# Side-chain changes in a nanobody against eukaryotic translation elongation factor 1 epsilon-1

Target, eukaryotic translation elongation factor 1 epsilon-1: MAAAAELKLLEKSLGLSKGNKYSAQGERQIPVLQINNGPSLTGLTTIATHLVKQANKEHLLGSTAEEKAMVQQWLEYRVTQVDRHSTKEDAHTLLKDLNSYLEDKVYLTGYNLTLADILLYYGLHRFIVDLTVQEKEKYLNVSRWFCHIQHYPGIRQHLSTVVFVKNRLYATSH

Starting nanobody, numbered sequentially along the chain: QVQLVESGGGLVQVGGSLRLSCVVSGSISDYYIMGWYRQAPGKRREMVADILRDDITFYAGSVKGRFTISRDNAKKTSYLQMNNVKPEDTGVYYCRLFPEGGYWGQGTQVTVSS

In silico complex, binder last:
Amino acid sequence: MAAAAELKLLEKSLGLSKGNKYSAQGERQIPVLQINNGPSLTGLTTIATHLVKQANKEHLLGSTAEEKAMVQQWLEYRVTQVDRHSTKEDAHTLLKDLNSYLEDKVYLTGYNLTLADILLYYGLHRFIVDLTVQEKEKYLNVSRWFCHIQHYPGIRQHLSTVVFVKNRLYATSH
Amino acid sequence: QVQLVESGGGLVQVGGSLRLSCVVSGSISDYYIMGWYRQAPGKRREMVADILRDDITFYAGSVKGRFTISRDNAKKTSYLQMNNVKPEDTGVYYCRLFPEGGYWGQGTQVTVSS
Repeated sequence: MAAAAELKLLEKSLGLSKGNKYSAQGERQIPVLQINNGPSLTGLTTIATHLVKQANKEHLLGSTAEEKAMVQQWLEYRVTQVDRHSTKEDAHTLLKDLNSYLEDKVYLTGYNLTLADILLYYGLHRFIVDLTVQEKEKYLNVSRWFCHIQHYPGIRQHLSTVVFVKNRLYATSH
Repeated sequence: QVQLVESGGGLVQVGGSLRLSCVVSGSISDYYIMGWYRQAPGKRREMVADILRDDITFYAGSVKGRFTISRDNAKKTSYLQMNNVKPEDTGVYYCRLFPEGGYWGQGTQVTVSS
């Protein structure tokens, strides 16, 4: 998904009523937002953080110092690890590591949804949508996390729904 | 406006079984996830199990194969069947409603005795 399209998704997720115009910079198409009578903001995570503040949803950046640091760490991970890799083989390495991390967590920082969850959801959607049933079971913790995020109101929007197989324990209650 | 009431906790012997219930009152959306969490003394609250609208379930590795989450949508109730309990299952069990955000019940105590 192009960075400008993702930022427009984020605007809608945050409830911002007026859309921004984004330009792209360089060969990597890094998003740029020109603030009226103000600075130019460059980069997905910089602009996303600005949008969160503009929407008065600063709790999405973390509430405690520890949570804020974890959010920043995951935003950096999105840009340096997720966005850098484009092959399916690279995706499985990312998913394996993420799956281990999420073993005891609902969201990336623990109990609360943050901007990190939203941006990783958008960044990983292209990989998760193509997983087989067996791969979704292999990365069970990622699947659980992704399922939580896609059912959170206002986040998925027009993105395709990733289907997860029902638990076998309920297969007898047709 | 939304309230969560857990029940069914108590004392259970190692290897025994216990069934927890969580009743949701108030107005909830059609797209909700019910989860069970637990907190042992001196530890962080940890995820135990989730059940989504489509009855897709997820379990923490420590309880997989021993616990079963289920739901009765007509009664707005979630159940956690705990089988073959271990001493490490001791703690306060909370249900949580998603995506309604932030609501926890008061919890129900489970104590596993040897």

All structures and binding effects described here are model predictions, not experimental findings.

## Y31W/G101D

The predicted effect of Y31W/G101D on binding was favorable relative to the starting design. Position 31, in the binder's CDR1, made no steady contact with the target as either tyrosine or tryptophan. In CDR3, G101 had also lacked a steady contact, but the new aspartate packed against target Y152 and formed a hydrogen bond with it. The pose shifted, and binder Y32 came to rest against target H151.

A carboxylate is a good partner for a tyrosine hydroxyl, which makes D101 a plausible source of the gain. The two changes came together, however, so neither could be given the credit. Both were carried forward.

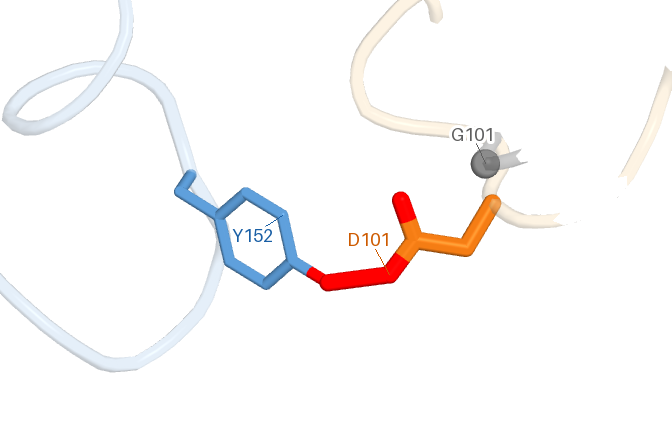
G101D beside target Y152, with the old side chain in gray, the new one in orange and the target's residues in blue. Only one of the repeated predictions is pictured each time, with dashes for its possible hydrogen bonds; a bond that most other predictions lack is treated as absent in the text.

## F58T

Swapping in F58T was predicted to leave the nanobody a much weaker binder than the best design so far. F58, in CDR2, had lain across L140, S143, R144 and C147 on a helix of the target. With threonine there, the binder could not be placed on the target with confidence.

A phenyl ring can cover side chains from successive turns of a helix, including the hydrocarbon stem of an arginine. Threonine is short, branched and partly polar, and probably could not span that surface. F58 was retained.

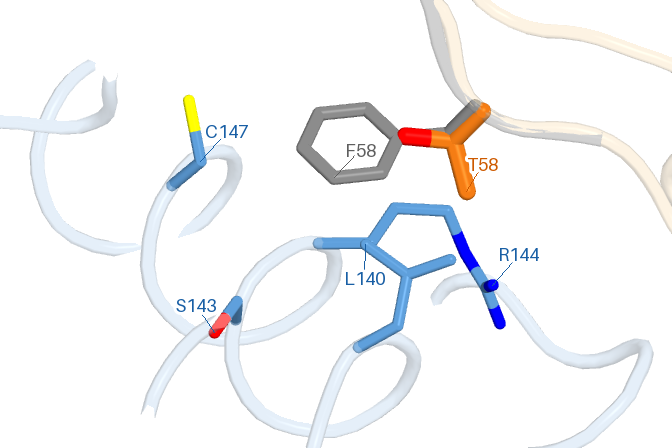
F58T with target L140, S143, R144 and C147, the variant laid onto the earlier design's pose.

## Y32E/F98Y

The Y32E/F98Y variant was dropped, with far worse predicted binding than the best design so far. Binder Y32 in CDR1 had packed against target H151, and binder F98 in CDR3 against target Y107 and H148. The variant gave no reliable pose.

Glutamate replaced a flat ring with a flexible, charged group, while tyrosine added a hydroxyl that would need both room and a polar partner. Either change could have disturbed the packing around the target's histidines, and this variant could not distinguish between them.

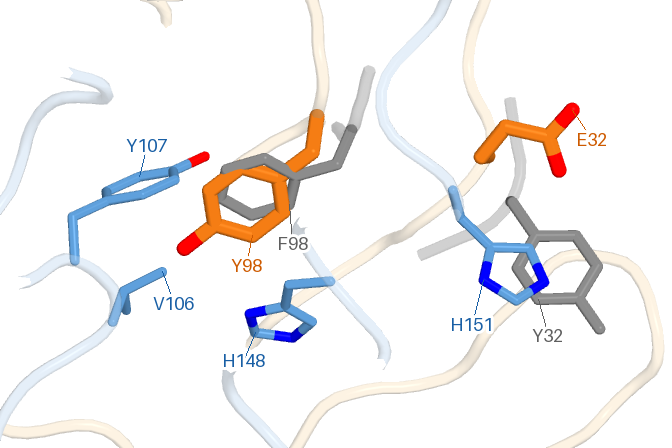
Y32E and F98Y with target V106, Y107, H148 and H151.

## P99L

For this binder, P99L was predicted to hinder binding severely. P99, in CDR3, had nestled against Y152 and P153 in a loop of the target, and the leucine variant had no well-defined position on the target.

Leucine is also nonpolar, so hydrophobicity alone did not appear to be enough. Proline restricts the backbone and offers a compact ring that sits well against aromatic side chains. Its shape, its hold on the CDR3 conformation, or both may have mattered, and it was kept.

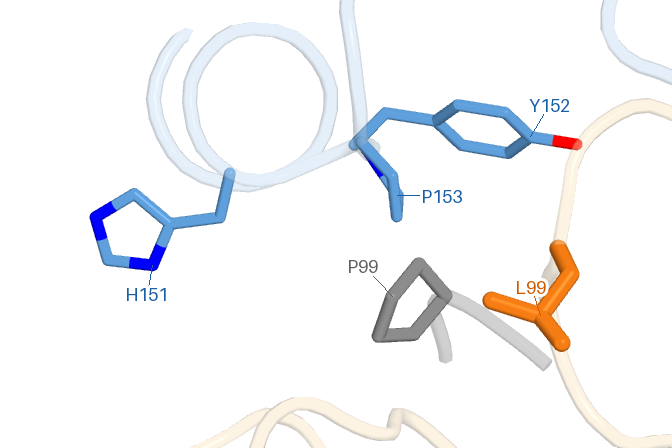
P99L with target H151, Y152 and P153.

## D54N

Compared with the best design so far, D54N produced much looser predicted binding. D54, in the binder's CDR2, had formed a hydrogen bond through its backbone to target K166. After the change, no dependable pose was found.

Asparagine is nearly the same size as aspartate and could in principle make the same backbone bond, so that contact did not explain the result. The negative charge may have been useful near the lysine, or the carboxylate may have helped to shape the CDR2 turn. The aspartate stayed.

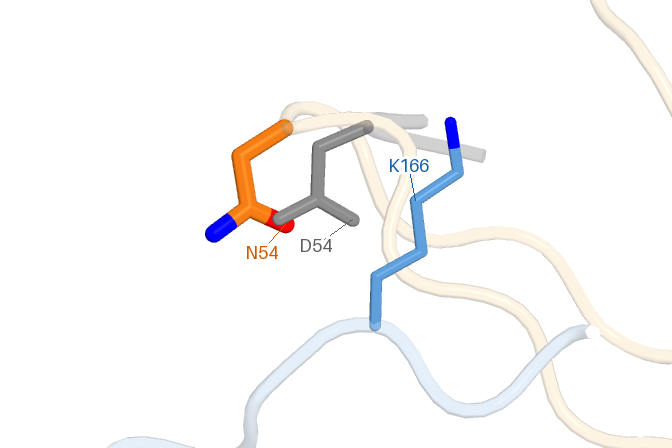
D54N beside target K166.

## L52F

The L52F variant was predicted to bind the target better than the best design so far. L52, in the binder's CDR2, had touched only target C147, whereas phenylalanine reached C147, H148 and H151. The pose shifted, binder D54 gained a hydrogen bond to target H151, and binder I56 gained contact with target C147.

The leucine had apparently left part of this helical surface uncovered. A broader, flat ring suits a patch of cysteine and histidine side chains, and it may also have settled the neighboring CDR2 residues against the target. L52F joined Y31W/G101D in the design carried forward.

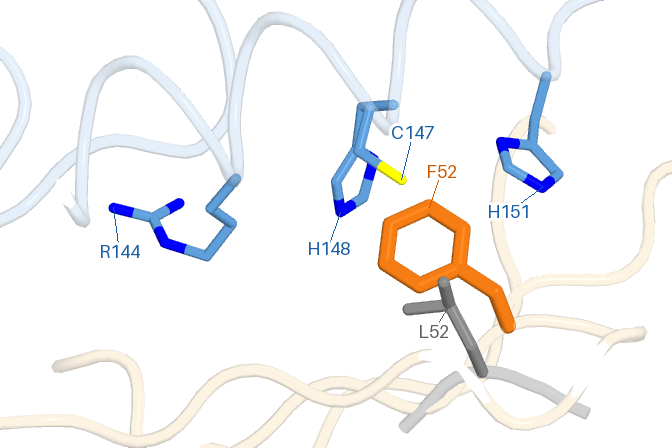
L52F with target R144, C147, H148 and H151.

## D54P

The predicted effect of D54P on binding was strongly detrimental. Binder D54 had been hydrogen-bonded to target H151, but proline made no steady contact. The pose moved, and binder I56 lost its packing against target C147 and F164.

Proline has no polar side chain and no backbone NH, and its ring may have forced a different shape on the CDR2 turn. Both asparagine and proline had now fared poorly here, which suggested that the carboxylate itself was valuable. D54 was again retained.

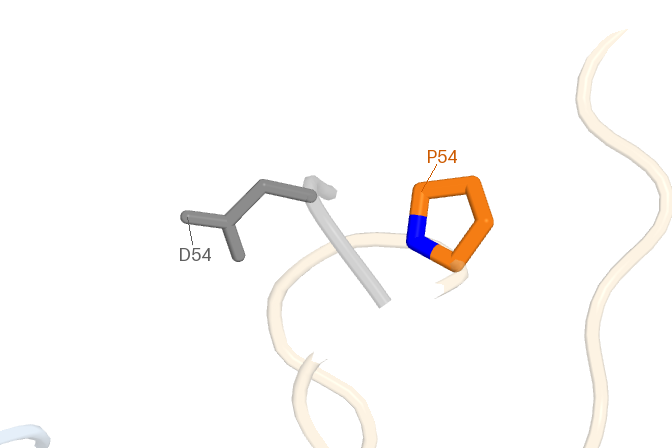
D54P, with the old binder laid onto the new pose and no target residue close enough to be drawn.

## R96Y

Swapping in R96Y was expected to make the nanobody a far weaker binder than the best design so far. R96, at the base of the binder's CDR3, had formed a hydrogen bond to the backbone of target Y111. Tyrosine lost that bond and only grazed target V106, Y107 and H148.

As the pose shifted, binder F98 left target V106 and H148 for Y152, and binder W104 came away from target Y111. Binder P99 gained contact with target P153, but this evidently did not compensate. Arginine's long, flexible side chain is well suited to reaching a backbone carbonyl, and a rigid tyrosine probably could not anchor the loop in the same way. The change was discarded.

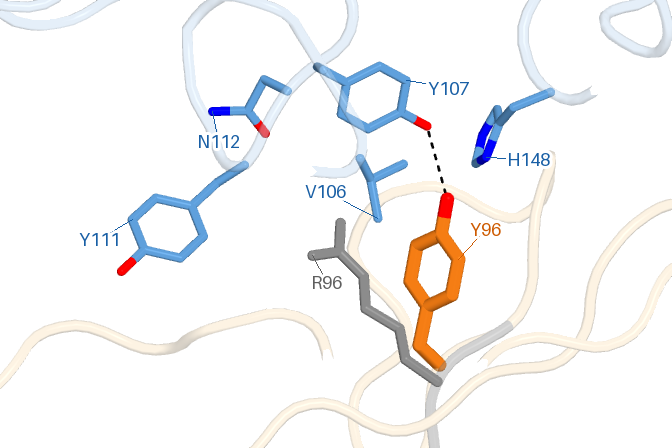
R96Y with target V106, Y107, Y111, N112 and H148.

## P99D

The P99D variant was dropped because it was predicted to bind the target worse than the best design so far. Binder P99 had packed against target Y152, which the aspartate scarcely reached.

A small charged group is a poor substitute for a nonpolar ring against the face of a tyrosine. Together with P99L, this result pointed to a preference for proline's particular shape or backbone restraint.

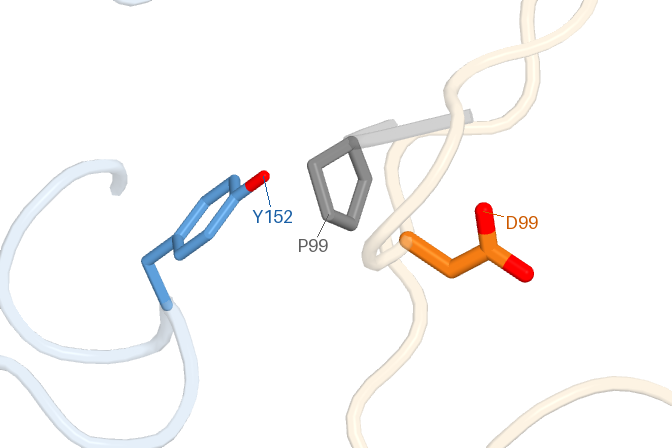
P99D beside target Y152.

## W31T

For this binder, W31T was predicted to be about neutral for binding. Binder W31 had no steady contact with the target, and threonine only brushed target H151 and P153.

That side chains so different in size performed alike suggested that position 31 lay at the margin of the interface. It also made G101D the likelier contributor to the first gain, although that change was never tested alone. With no advantage to threonine, W31 was kept.

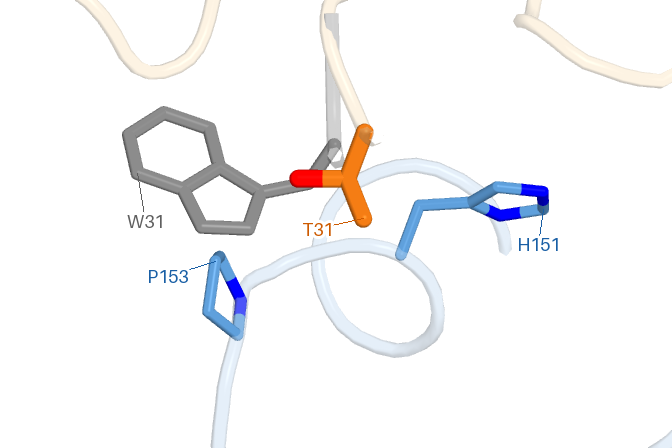
W31T with target H151 and P153.

## D50F

Compared with the best design so far, D50F gave far looser binding in the model. D50, in the binder's CDR2, had packed against target H148 and formed a hydrogen bond with it. Phenylalanine touched target V106, R144 and H148 but could not make that bond. Elsewhere, binder Y37 lost target Y111, binder D54 lost its hydrogen bond to target H151, and binder I56 lost target C147.

The spread of these losses suggested that the ring was too bulky for this position and displaced other parts of the binder. A side chain can touch more of the target while making the overall fit worse. D50 was retained.

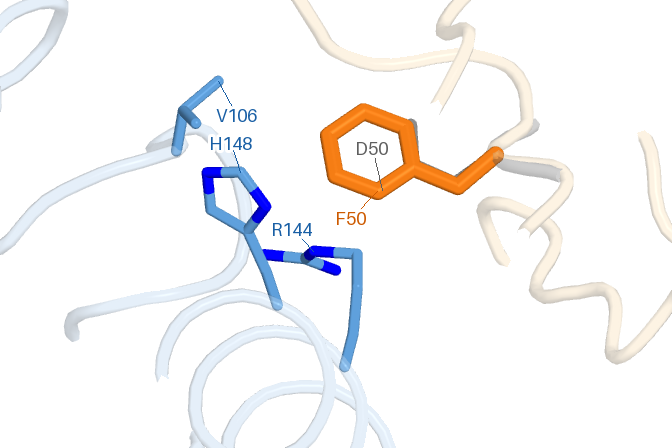
D50F with target V106, R144 and H148.

## I33L

The I33L variant was predicted to bind the target better than the best design so far. I33, in the binder's CDR1, had packed against target H148 and H151, and leucine kept only the H148 contact. The pose shifted, however, and neighboring binder Y32 gained a hydrogen bond to target H148 along with packing against H148 and Y152. Binder D50 gave up its own hydrogen bond to H148, and binder Y37 lost contact with target Y111.

Leucine is an isomer of isoleucine that branches farther from the backbone. That difference may have let Y32 settle more closely against the target, so the benefit appeared to be indirect. The result also implied that D50's hydrogen bond was dispensable, at least when Y32 supplied one instead. I33L was carried forward with Y31W/L52F/G101D.

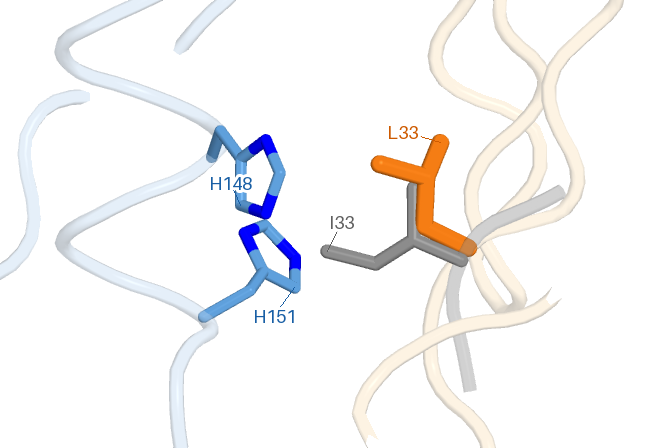
I33L with target H148 and H151.

## F98H

The predicted effect of F98H on binding was detrimental relative to the best design so far. Binder F98 had packed against target V106, Y107 and H148. In a shifted pose, histidine kept Y107 and H148 and added a hydrogen bond to Y107, but lost V106.

The smaller, more polar ring probably covered this site less well. A polar group must shed water to enter an interface, so a new hydrogen bond need not repay the loss of nonpolar packing. F98 remained in place.

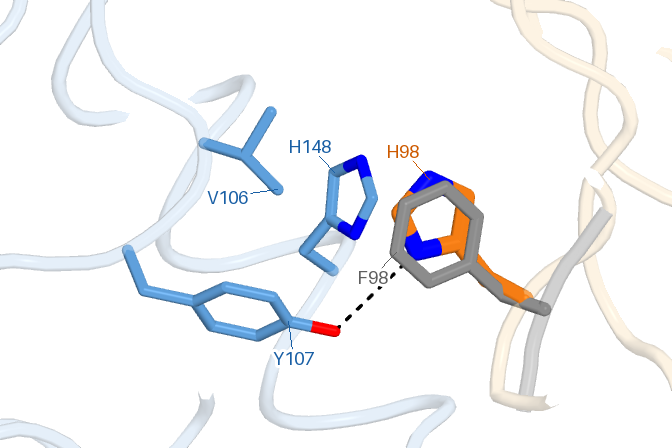
F98H with target V106, Y107 and H148.

## Y32N

Swapping in Y32N was predicted to leave the nanobody a much weaker binder than the best design so far. Binder Y32 had been hydrogen-bonded to target H148 and packed against H148, H151, Y152 and P153. With asparagine, the model could not settle on a convincing pose.

Asparagine can form hydrogen bonds, but it lacks the reach and broad face of tyrosine, which probably accounted for the loss. The earlier Y32E/F98Y result was consistent with a need for the ring, though it had not isolated this position. Y32 was kept.

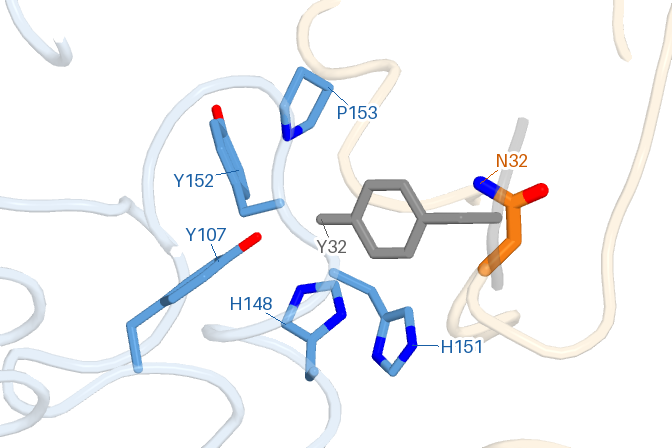
Y32N with target Y107, H148, H151, Y152 and P153.

## F58I/Y59W

The F58I/Y59W variant was dropped, as it was computed to bind far worse than the best design so far. In the binder's CDR2, F58 had covered target L140, S143, R144, C147 and F164, while Y59 had made only glancing contact with L140. No trustworthy pose emerged for the variant.

Isoleucine, like the threonine tried earlier, branches close to the backbone and cannot reproduce a flat ring. Loss of F58 was therefore a plausible cause, although a contribution from the larger tryptophan at position 59 could not be excluded.

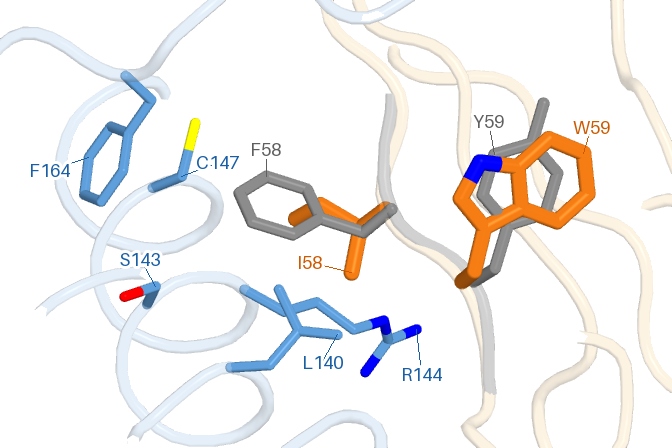
F58I/Y59W with target L140, S143, R144, C147 and F164, the variant laid onto the earlier design's pose.

## The final design

The best design overall carried Y31W/I33L/L52F/G101D. It was predicted to bind far better than the starting nanobody, although its interface was modelled with only moderate confidence. The early contact between binder D101 and target Y152 was not among its final contacts.

Final sequence: QVQLVESGGGLVQVGGSLRLSCVVSGSISDWYLMGWYRQAPGKRREMVADIFRDDITFYAGSVKGRFTISRDNAKKTSYLQMNNVKPEDTGVYYCRLFPEDGYWGQGTQVTVSS

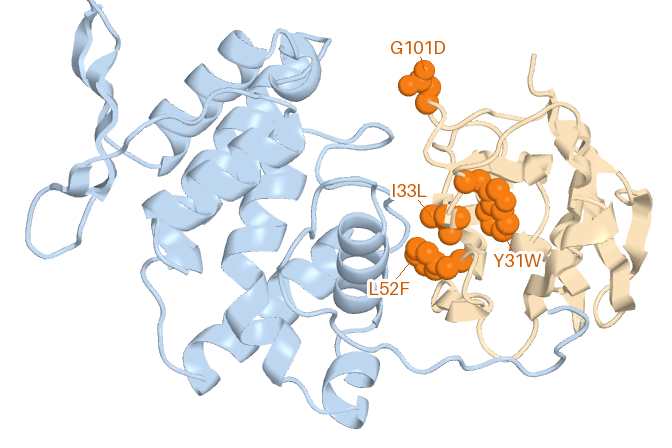
The whole final complex, with the target in pale blue, the binder in pale orange and the side chains that differ from the start as orange spheres.

## What the predictions favored for this target

The predictions favored aromatic rings over the target's helical surface from L140 to H151. Binder F58 covered the L140 to C147 stretch, F52 covered C147, H148 and H151, and Y32 bridged the histidines and the adjoining loop while hydrogen-bonding to H148. Beside Y32, leucine was preferred to isoleucine at position 33.

Against the target's loops, the favored binder residues were a nonpolar phenylalanine at 98 for V106 and Y107, proline at 99 for Y152 and P153, and arginine at 96 for the backbone of Y111. Aspartate was favored at binder position 54, near target H151 and K166. Binder I56 and the framework residues Y37, R45, M47 and W104 supplied further contacts but were not varied. Neither was binder E46, which lay close to the like charge of target D104.

The changes to avoid, according to the predictions, were smaller or more polar replacements for the binder's rings at 32, 58 and 98, a bulky ring at 50 or 96, and loss of D54 or P99. Position 31 appeared tolerant. Throughout, a new contact was worth judging by what it did to the fit of the rest of the binder.